Engineer: The target is holo-[acyl-carrier-protein] synthase from Rhizobiaceae.

Target sequence: MIVGIGADLIEVERIADALAHRGDRFVARFCTDAEQLATPALAPASYYATVFAVKEAVLKALGTGISRWVSWHDINISVGPIKICIELEGGAKRRLSKLGGGEIHCCIGGSKAYVQAFVLIEQAPFSRIVQAR

Starting nanobody: QVQLVESGGGLVRPGGSLRLSCAASGSISGLNLLGWYRQAPGKQRELVARISSDGSALYADSVKGRFTISRDNAKNAVYLQMNSLKPEDTAVYYCNAIRFRGKIADYWGQGTQVTVSS

Here is the predicted structure of the unmutated complex.
């Protein structure tokens, strides 16, 4: 069962402009320290666009947006060569639990100019909980 | 606009230590991320260590516990202390910097050779 769906589309140039104008202040608004340190040497604007779009999609899938209980920094994104890994902490993790959520699936699409993120939250399987046979 | 110059490379026996230095033209306080990459013959360039403007550091799994990155804004320099060196650490090591403010840019040094062999 699907308990949450979210999607986001972001222009890479919007992120590039924000980085150029605001620098560290912009990045600190939505990135964890680990995400900042993982910034690739090549195409950093595309990387931050991916992180931004995935986090927006996650927040939409959780159904809360940013609130006093759920922040950008509760979501940790790891951009790998094959897939995007998403780890939730704090308020985002508590919200996932309240939804009965288990696995979080992410798919990225787009071009040099745009990043599209799709996030799907699957209900935790009953078979794991009860070890049913 | 920013020039990075590495030094401190050389030949060392397994288990030995080296300290790499990267001198920047101008202030590194305006550079958001500083780091070291390495490239062995026939392999892709890989991240070794990175340090943010607040001193937070990230390390590749293969070097954790053995390498330490640091920055000195007063001297406009970045350092990589490499301990317990292994033959697998043999590579050209490159200093890298990323600037966000103004036009986003990345800068690379020319590289310094590190060779670990008996």
């Amino acid at each position: 069962m699907i308990v949450g769906i979210g999607a986001d589309l972001i222009e890479v140039e919007r992120i590039a402009d924000a980085l150029a104008h605001r620098g560290d202040r912009f990045v600190a608004r939505f990135c964890t320290d680990a995400e900042q340190l993982a910034t690739p040497a090549l195409a950093p604007a595309s990387y931050y666009a991916t992180v931004f779009a995935v986090k927006e999609a996650v927040l939409k899938a959780l159904g809360t947006g940013i609130s006093r209980w759920v922040s950008w920094h509760d979501i940790n994104i790891s951009v790998g060569p094959i897939k995007i890994c998403i780890e939730l902490e704090g308020g985002a993790k508590r919200r996932l639990s309240k939804l009965g959520g288990g696995e979080i699936h992410c798919c990225i699409g787009g071009s040099k100019a745009y990043v599209q993120a799709f996030v799907l939250i699957e209900q935790a399987p009953f078979s794991r909980i009860v070890q049913a046979r | 606009q920013v020039q990075l110059v590495e030094s401190g490379g050389g030949l060392v026996r397994p288990g030995g230590s080296l300290r790499l230095s990267c001198a920047a033209s101008g202030s590194i306080s305006g550079l958001n991320l500083l780091g070291w990459y390495r490239q062995a013959p026939g392999k892709q360039r890989e991240l070794v260590a990175r340090i943010s403007s607040d001193g937070s550091a990230l390390y590749a799994d293969s070097v954790k516990g053995r390498f330490t990155i640091s920055r000195d804004n007063a001297k406009n320099a970045v350092y990589l202390q490499m301990n317990s060196l292994k033959p697998e650490d043999t590579a050209v090591y490159y200093c890298n910097a990323i600037r966000f403010r103004g036009k986003i840019a990345d800068y690379w040094g020319q590289g310094t050779q590190v060779t670990v062999s008996s």

Every structure and outcome here is computed, not measured.

The first round swaps binder Arg50 to Asn in CDR2 and Ile98 to Thr in CDR3, numbering sequentially along the chain. What happens?

Analyst: Predicted binding is weaker. Arg50 lies against target Leu37 and hydrogen-bonds to the backbone of target Thr39, while Ile98 only grazes that loop. The variant has no reliable placement. Asparagine may be too short to reach the backbone, though either swap could be responsible.

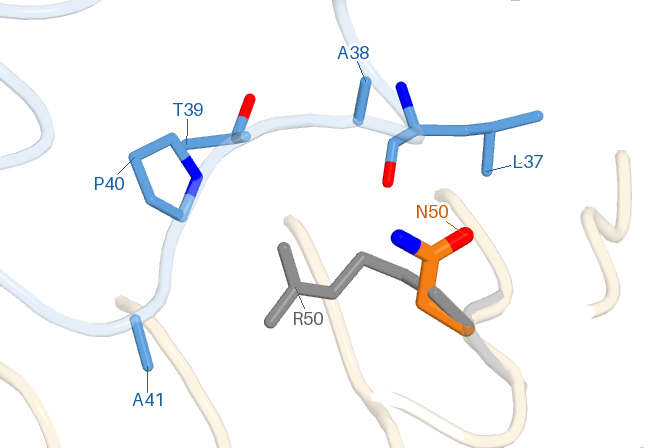
Binder Arg50 to Asn beside target Leu37 through Ala41, with the old side chain gray, the new one orange and target residues blue. Throughout, dashed lines are the polar contacts of just the one model drawn; a bond that most other predictions lack is treated as absent in the text.

Engineer: What about binder Phe100 to His, in CDR3?

Analyst: That weakens predicted binding. The phenyl ring rests on target Leu19, Gly23, Val27 and Tyr48, and with histidine the binder's position becomes uncertain. A smaller, more polar ring probably suits this largely hydrophobic patch less well.

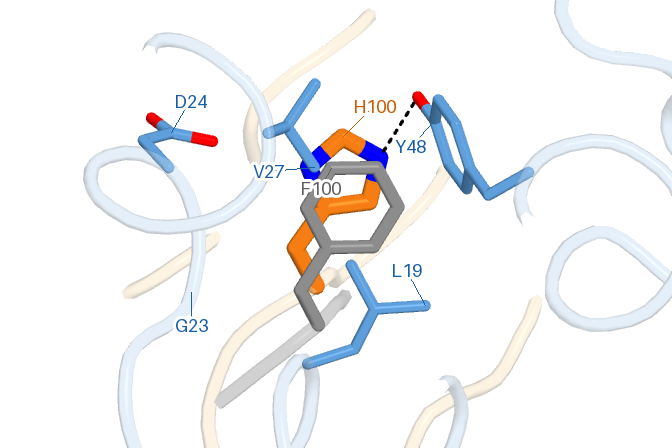
Binder Phe100 to His, with target Leu19, Gly23, Val27 and Tyr48.

Engineer: And binder Arg50 to Leu, with Arg101 to Thr in CDR3?

Analyst: The pair is predicted to bind more weakly, with no clear docking arrangement. Leucine's side chain cannot donate Arg50's hydrogen bond to target Thr39, and threonine may not reach target Gly23 as Arg101 does. Either loss could matter.

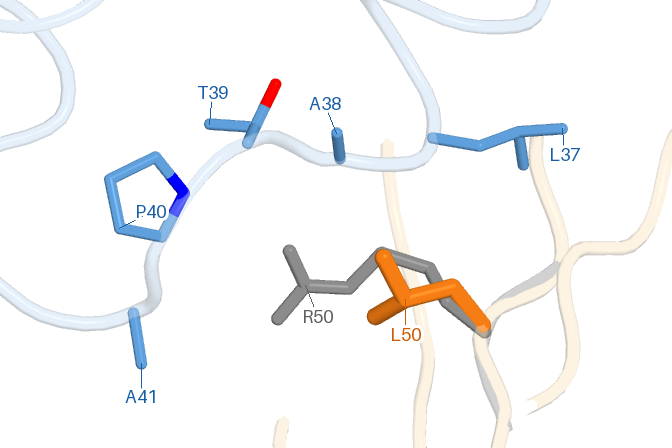
Binder Arg50 to Leu, overlaid on the baseline pose near target Leu37 and Thr39.

Engineer: Next is binder Leu33 to Trp in CDR1, together with Phe100 to Tyr.

Analyst: Modelled binding comes out weaker. In the baseline, Leu33 fits against target Gln36 and Thr39, and Phe100 covers the hydrophobic patch. Bulky tryptophan could crowd its site, but the variant gives no trustworthy structure, and this round cannot separate the swaps.

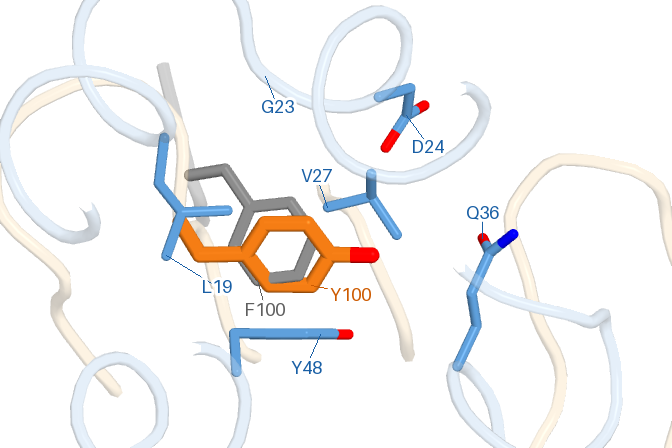
Binder Phe100 to Tyr, overlaid on the baseline pose near target Leu19, Gln36 and Tyr48.

Engineer: How do binder Arg50 to Trp and Ala57 to Leu fare, both in CDR2?

Analyst: They give weaker predicted binding. Ala57 only brushes target Leu37, whereas Arg50 leans on it and bonds to the nearby backbone. The variant finds no settled position. A rigid indole is probably a poor substitute for arginine's flexible reach, though the larger leucine may also interfere.

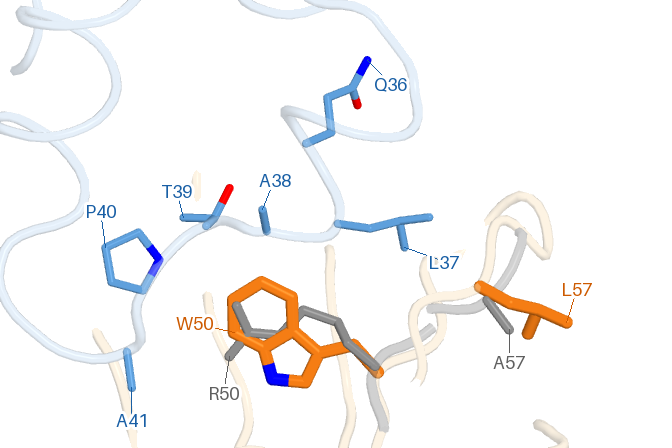
Binder Arg50 to Trp and Ala57 to Leu, overlaid on the baseline pose near target Gln36 through Ala41.

Engineer: What does binder Asp106 to Thr do, in CDR3?

Analyst: Predicted binding is stronger, and this becomes the baseline. Aspartate hardly meets target Ala41, while threonine sits against it and hydrogen-bonds to its backbone. Having both a methyl and a hydroxyl seems to suit a small nonpolar residue with an accessible backbone.

Other contacts shift too. Binder Tyr37 and Arg50 gain bonds to the backbones of target Thr39 and Gln36 respectively, and binder Leu47 meets target Leu37. Binder Asn32 lets go of target Asp24, and binder Leu33 of target Gln36.

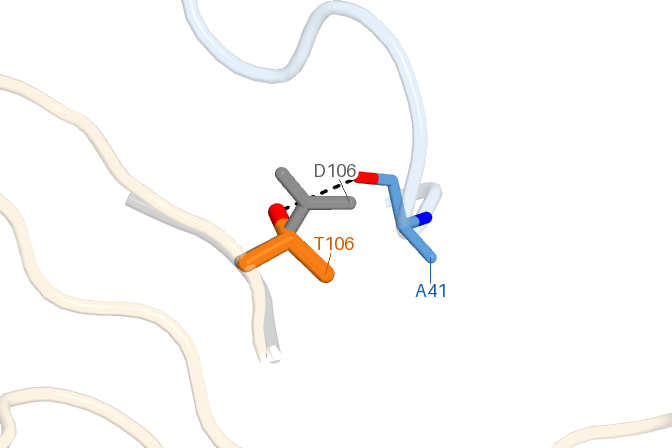
Binder Asp106 to Thr, with target Ala41.

Engineer: From that baseline, binder Phe100 to Pro?

Analyst: Much weaker binding is predicted. The aromatic ring covering target Leu19, Gly23 and Val27 is gone, and no dependable complex emerges. Proline also restricts the backbone, so it may distort CDR3 as well as uncover the patch.

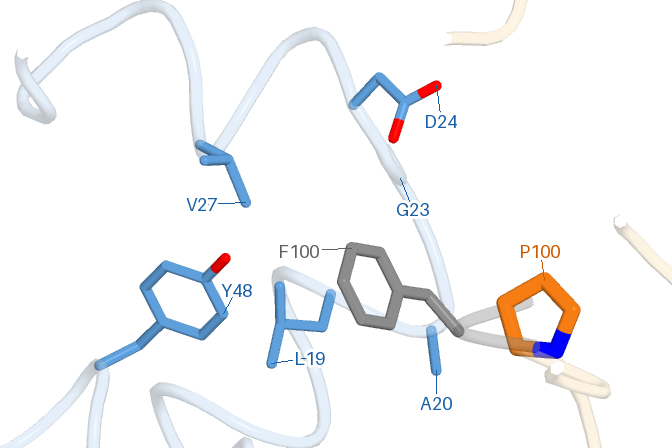
Binder Phe100 to Pro, overlaid on the baseline pose near target Leu19, Gly23 and Val27.

Engineer: Now binder Ser56 to Thr and Ala57 to Thr, in CDR2.

Analyst: Together they strengthen predicted binding, and both are kept. Neither old residue has a consistent contact. Thr56 now rests against target Asp33 and Leu37, while Thr57 skims that leucine. The added methyl at 56 plausibly helps, although neither swap is tested alone.

Binder Asn32 regains its bond to target Asp24, and Arg50 its packing on target Leu37. The contacts that binder Tyr37, Leu47 and Arg50 picked up alongside Thr106 disappear.

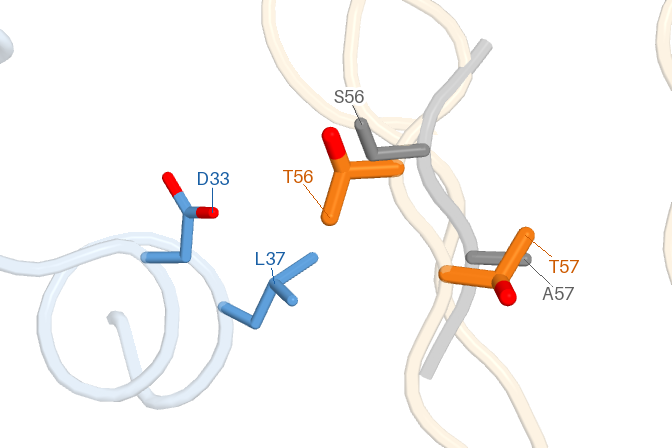
Binder Ser56 to Thr and Ala57 to Thr, shown in the variant's pose with target Asp33 and Leu37.

Engineer: What of binder Gly30 to Ser in CDR1 and Asp54 to Ser in CDR2?

Analyst: Binding is predicted to be stronger, so both join the baseline. Neither position holds a steady contact before or after, and the only gain is binder Ile98 settling against target Thr39. Asp54 lies near target Asp33 in the starting design, so removing its charge might ease repulsion, but the contacts do not really explain this result.

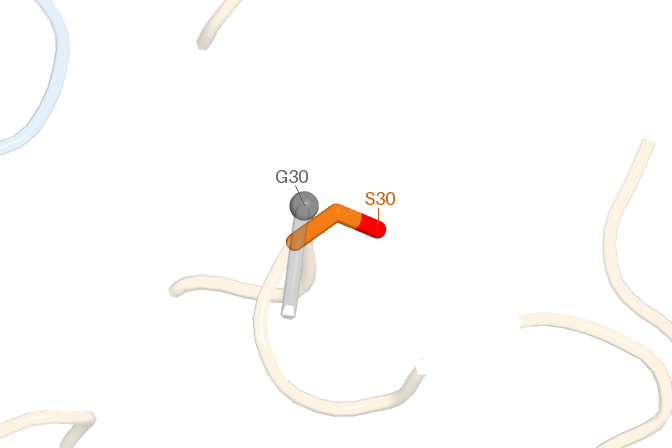
Binder Gly30 to Ser, with no target residue near enough to draw.

Engineer: Then binder Arg50 to Phe with Thr106 to Met?

Analyst: Predicted binding weakens. The baseline bonds to the target backbone at Leu37 and Thr39 through Arg50, and at Ala41 through Thr106. The variant docks differently, with Phe50 on target Phe118 and Met106 on target Cys107, Ile108, Gly109 and Phe118. Replacing two polar anchors with greasy side chains probably removes much of what favors the original site.

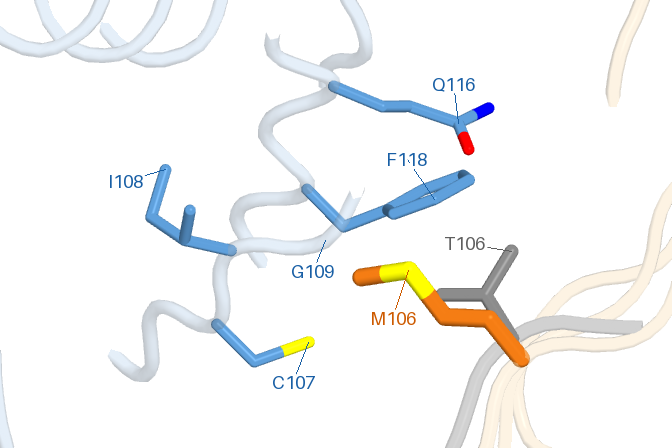
Binder Thr106 to Met, shown in the variant's pose with target Cys107, Ile108, Gly109 and Phe118.

Engineer: How about binder Leu33 to Gln alone?

Analyst: It makes predicted binding far weaker. Leucine sits snugly against target Gln36 and Thr39, whereas glutamine only grazes target Asp24, Thr39 and Tyr48. Binder Ile98 also loses its hold on target Thr39. The amide seems to give up nonpolar packing without earning a hydrogen bond in return.

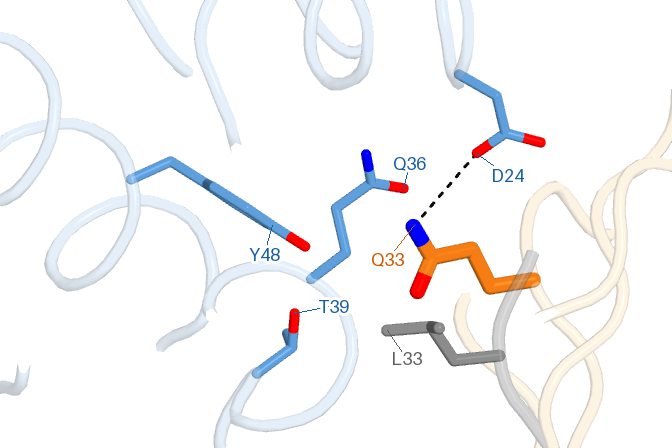
Binder Leu33 to Gln, with target Asp24, Gln36, Thr39 and Tyr48.

Engineer: And binder Arg50 to Ser plus Phe100 to Ile?

Analyst: Computed binding is much weaker, and the binder cannot be placed with confidence. Serine is probably too short for arginine's bonds to target Leu37 and Thr39. Isoleucine stays hydrophobic but lacks the flat ring that spans target Leu19, Gly23, Val27 and Tyr48. Both changes may contribute.

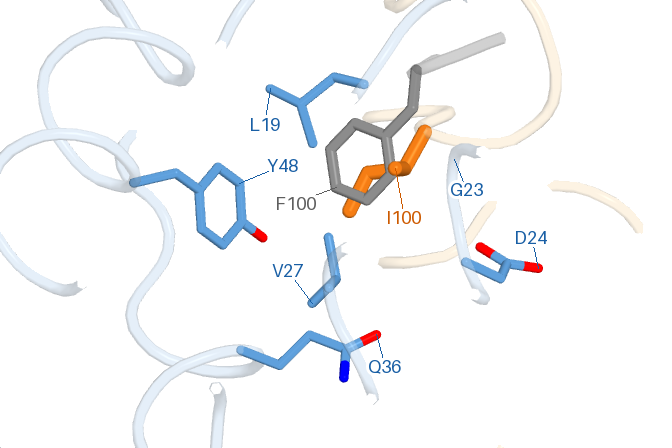
Binder Phe100 to Ile, with target Leu19, Gly23, Val27 and Tyr48.

Engineer: This round combines binder Ile51 to Phe and Ser53 to Asn in CDR2 with Phe100 to Tyr.

Analyst: The result is stronger predicted binding, and all three carry forward. Tyr100 keeps the ring's contacts, adds packing on target Asp24, and hydrogen-bonds to target Gln36 and Tyr48. Position 51 just brushes target Leu37 either way, and Asn53 gives up serine's bond to target Asp24. Binder Thr56 picks up packing against target Asp33.

The tyrosine hydroxyl is a plausible contributor, though it is not isolated. Its presence here suggests that the earlier round containing Tyr100 suffered from Trp33, but the baselines differ too.

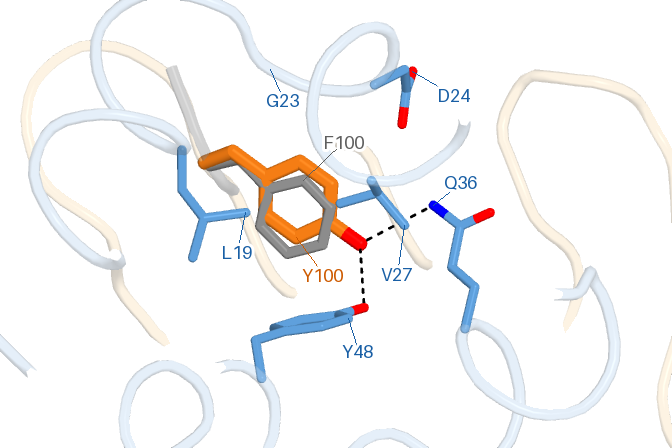
Binder Phe100 to Tyr, with target Leu19, Asp24, Val27, Gln36 and Tyr48.

Engineer: What happens with binder Leu33 to Met?

Analyst: Predicted binding becomes far weaker. Methionine keeps leucine's contact with target Gln36 but not with Thr39. Binder Tyr100 loses its bond to target Gln36, Thr56 leaves target Asp33, and Ile98 moves from target Thr39 to Pro44. New packing of Asn53 on target Asp24 does not compensate. Hydrophobicity alone seems insufficient here, and leucine's branched shape may help seat its neighbors.

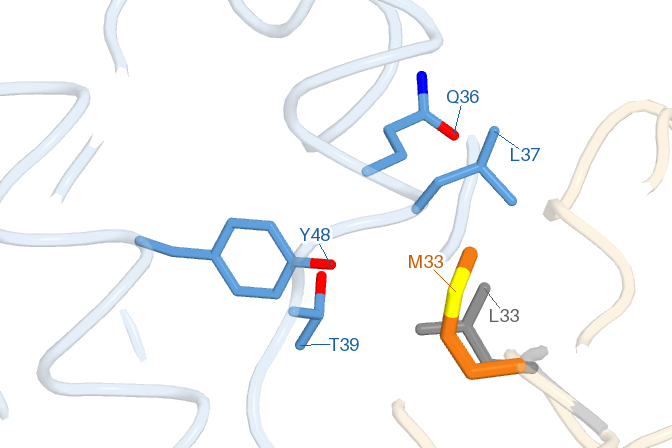
Binder Leu33 to Met, with target Gln36, Leu37, Thr39 and Tyr48.

Engineer: Next come binder Arg50 to Tyr, Asn53 to Tyr and Leu58 to Val, all in CDR2.

Analyst: They weaken modelled binding greatly, leaving no convincing arrangement. In the baseline, Arg50 and Leu58 both press on target Leu37, and Asn53 lightly meets target Asp24. Lost backbone bonds from arginine, crowding by the rings and valine's shorter reach are all possible causes.

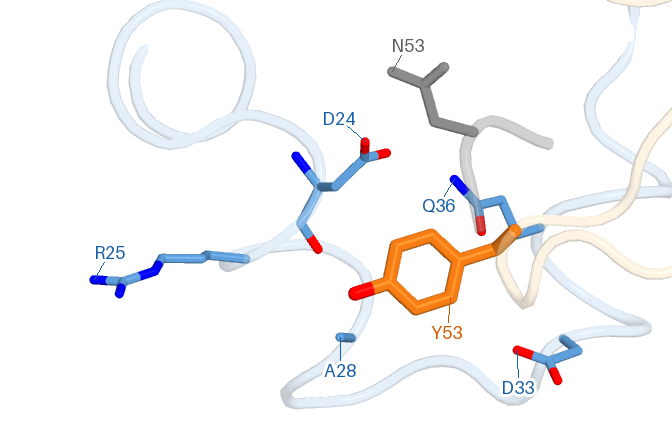
Binder Asn53 to Tyr, overlaid on the baseline pose near target Asp24, Asp33 and Gln36.

Engineer: What about binder Leu33 to Ile, with Ser52 to Asp and Leu58 to Phe in CDR2?

Analyst: Expected binding is far weaker, and the new contacts are uncertain. Isoleucine branches closer to the backbone than leucine and may fit target Gln36 and Thr39 poorly. Ser52 skims target Gln36 and Leu37, where a charge may be unwelcome, and phenylalanine could overfill Leu58's place against target Leu37.

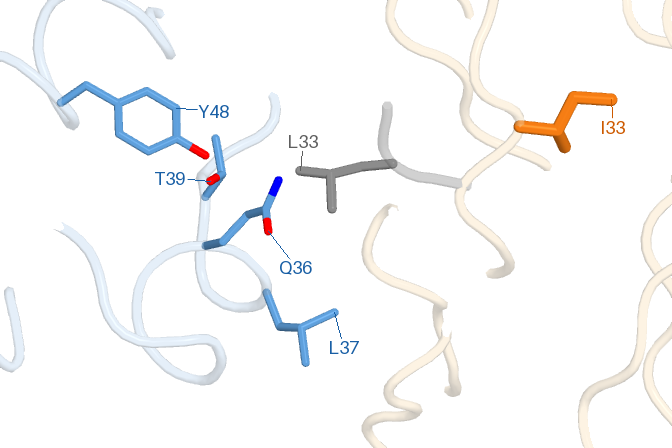
Binder Leu33 to Ile, overlaid on the baseline pose near target Gln36, Thr39 and Tyr48.

Engineer: And binder Thr57 to Gly, Leu58 to Ile and Tyr100 to Pro?

Analyst: This combination has much weaker predicted binding and no reliable placement. Proline removes the ring and its bonds to target Gln36 and Tyr48, consistent with the earlier proline result. The other swaps alter residues beside target Leu37, and glycine may loosen CDR2, but their share is unknown.

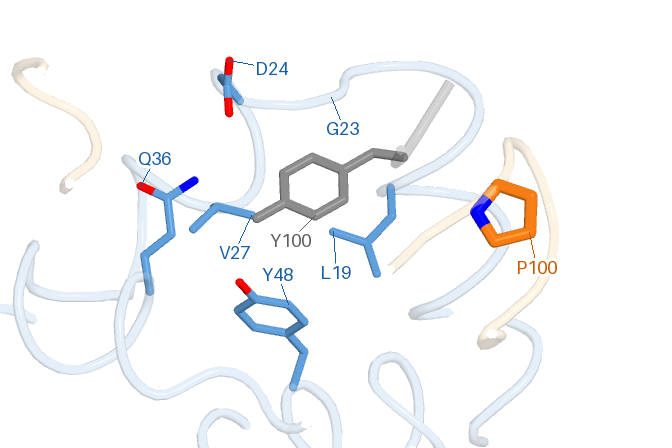
Binder Tyr100 to Pro, overlaid on the baseline pose near target Leu19, Gln36 and Tyr48.

Engineer: How does binder Ser52 to Glu fare?

Analyst: On its own, it makes predicted binding far weaker. Serine makes only glancing contact with target Gln36 and Leu37, yet glutamate leaves the complex poorly defined. There may be little room here, and target Asp33 could repel the added negative charge. A residue with little contact can still be hard to replace.

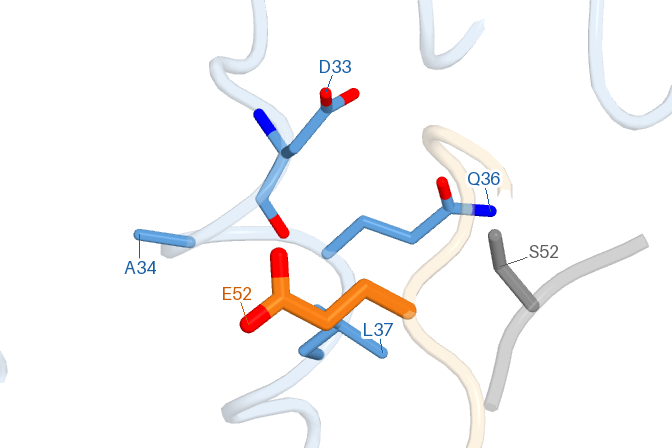
Binder Ser52 to Glu, overlaid on the baseline pose near target Asp33, Gln36 and Leu37.

Engineer: Which design is best overall?

Analyst: The one carrying Gly30 to Ser, Ile51 to Phe, Ser53 to Asn, Asp54 to Ser, Ser56 to Thr, Ala57 to Thr, Phe100 to Tyr and Asp106 to Thr. Its predicted binding is far stronger than the starting nanobody's, and its interface is modelled with confidence.

Final sequence: QVQLVESGGGLVRPGGSLRLSCAASGSISSLNLLGWYRQAPGKQRELVARFSNSGTTLYADSVKGRFTISRDNAKNAVYLQMNSLKPEDTAVYYCNAIRYRGKIATYWGQGTQVTVSS

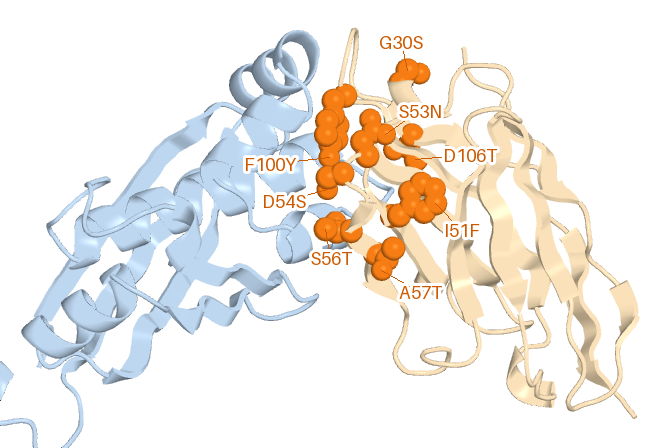
The whole final complex, with the target pale blue, the binder pale orange and side chains that differ from the start as orange spheres.

Engineer: So what does this target want from a binder?

Analyst: The predictions favor an aromatic ring at binder position 100 over target Leu19, Gly23 and Val27, with tyrosine also bonding to target Gln36 and Tyr48. They favor leucine at 33 against target Gln36 and Thr39. They also favor side chains that bond to the target's backbone: Thr106 at Ala41, and Arg50 at Leu37 and Thr39. Every round replacing Arg50 fares worse, though none changes it alone.

Around these, binder Thr56 and Leu58 cover target Asp33 and Leu37, binder Asn32 bonds to target Asp24, and binder Arg101 and Gly102 bond to the target backbone at His21 and Ala20.

The predictions argue against proline or histidine at 100, glutamine or even methionine at 33, and acidic side chains at 52, where a small, neutral serine appears to fit.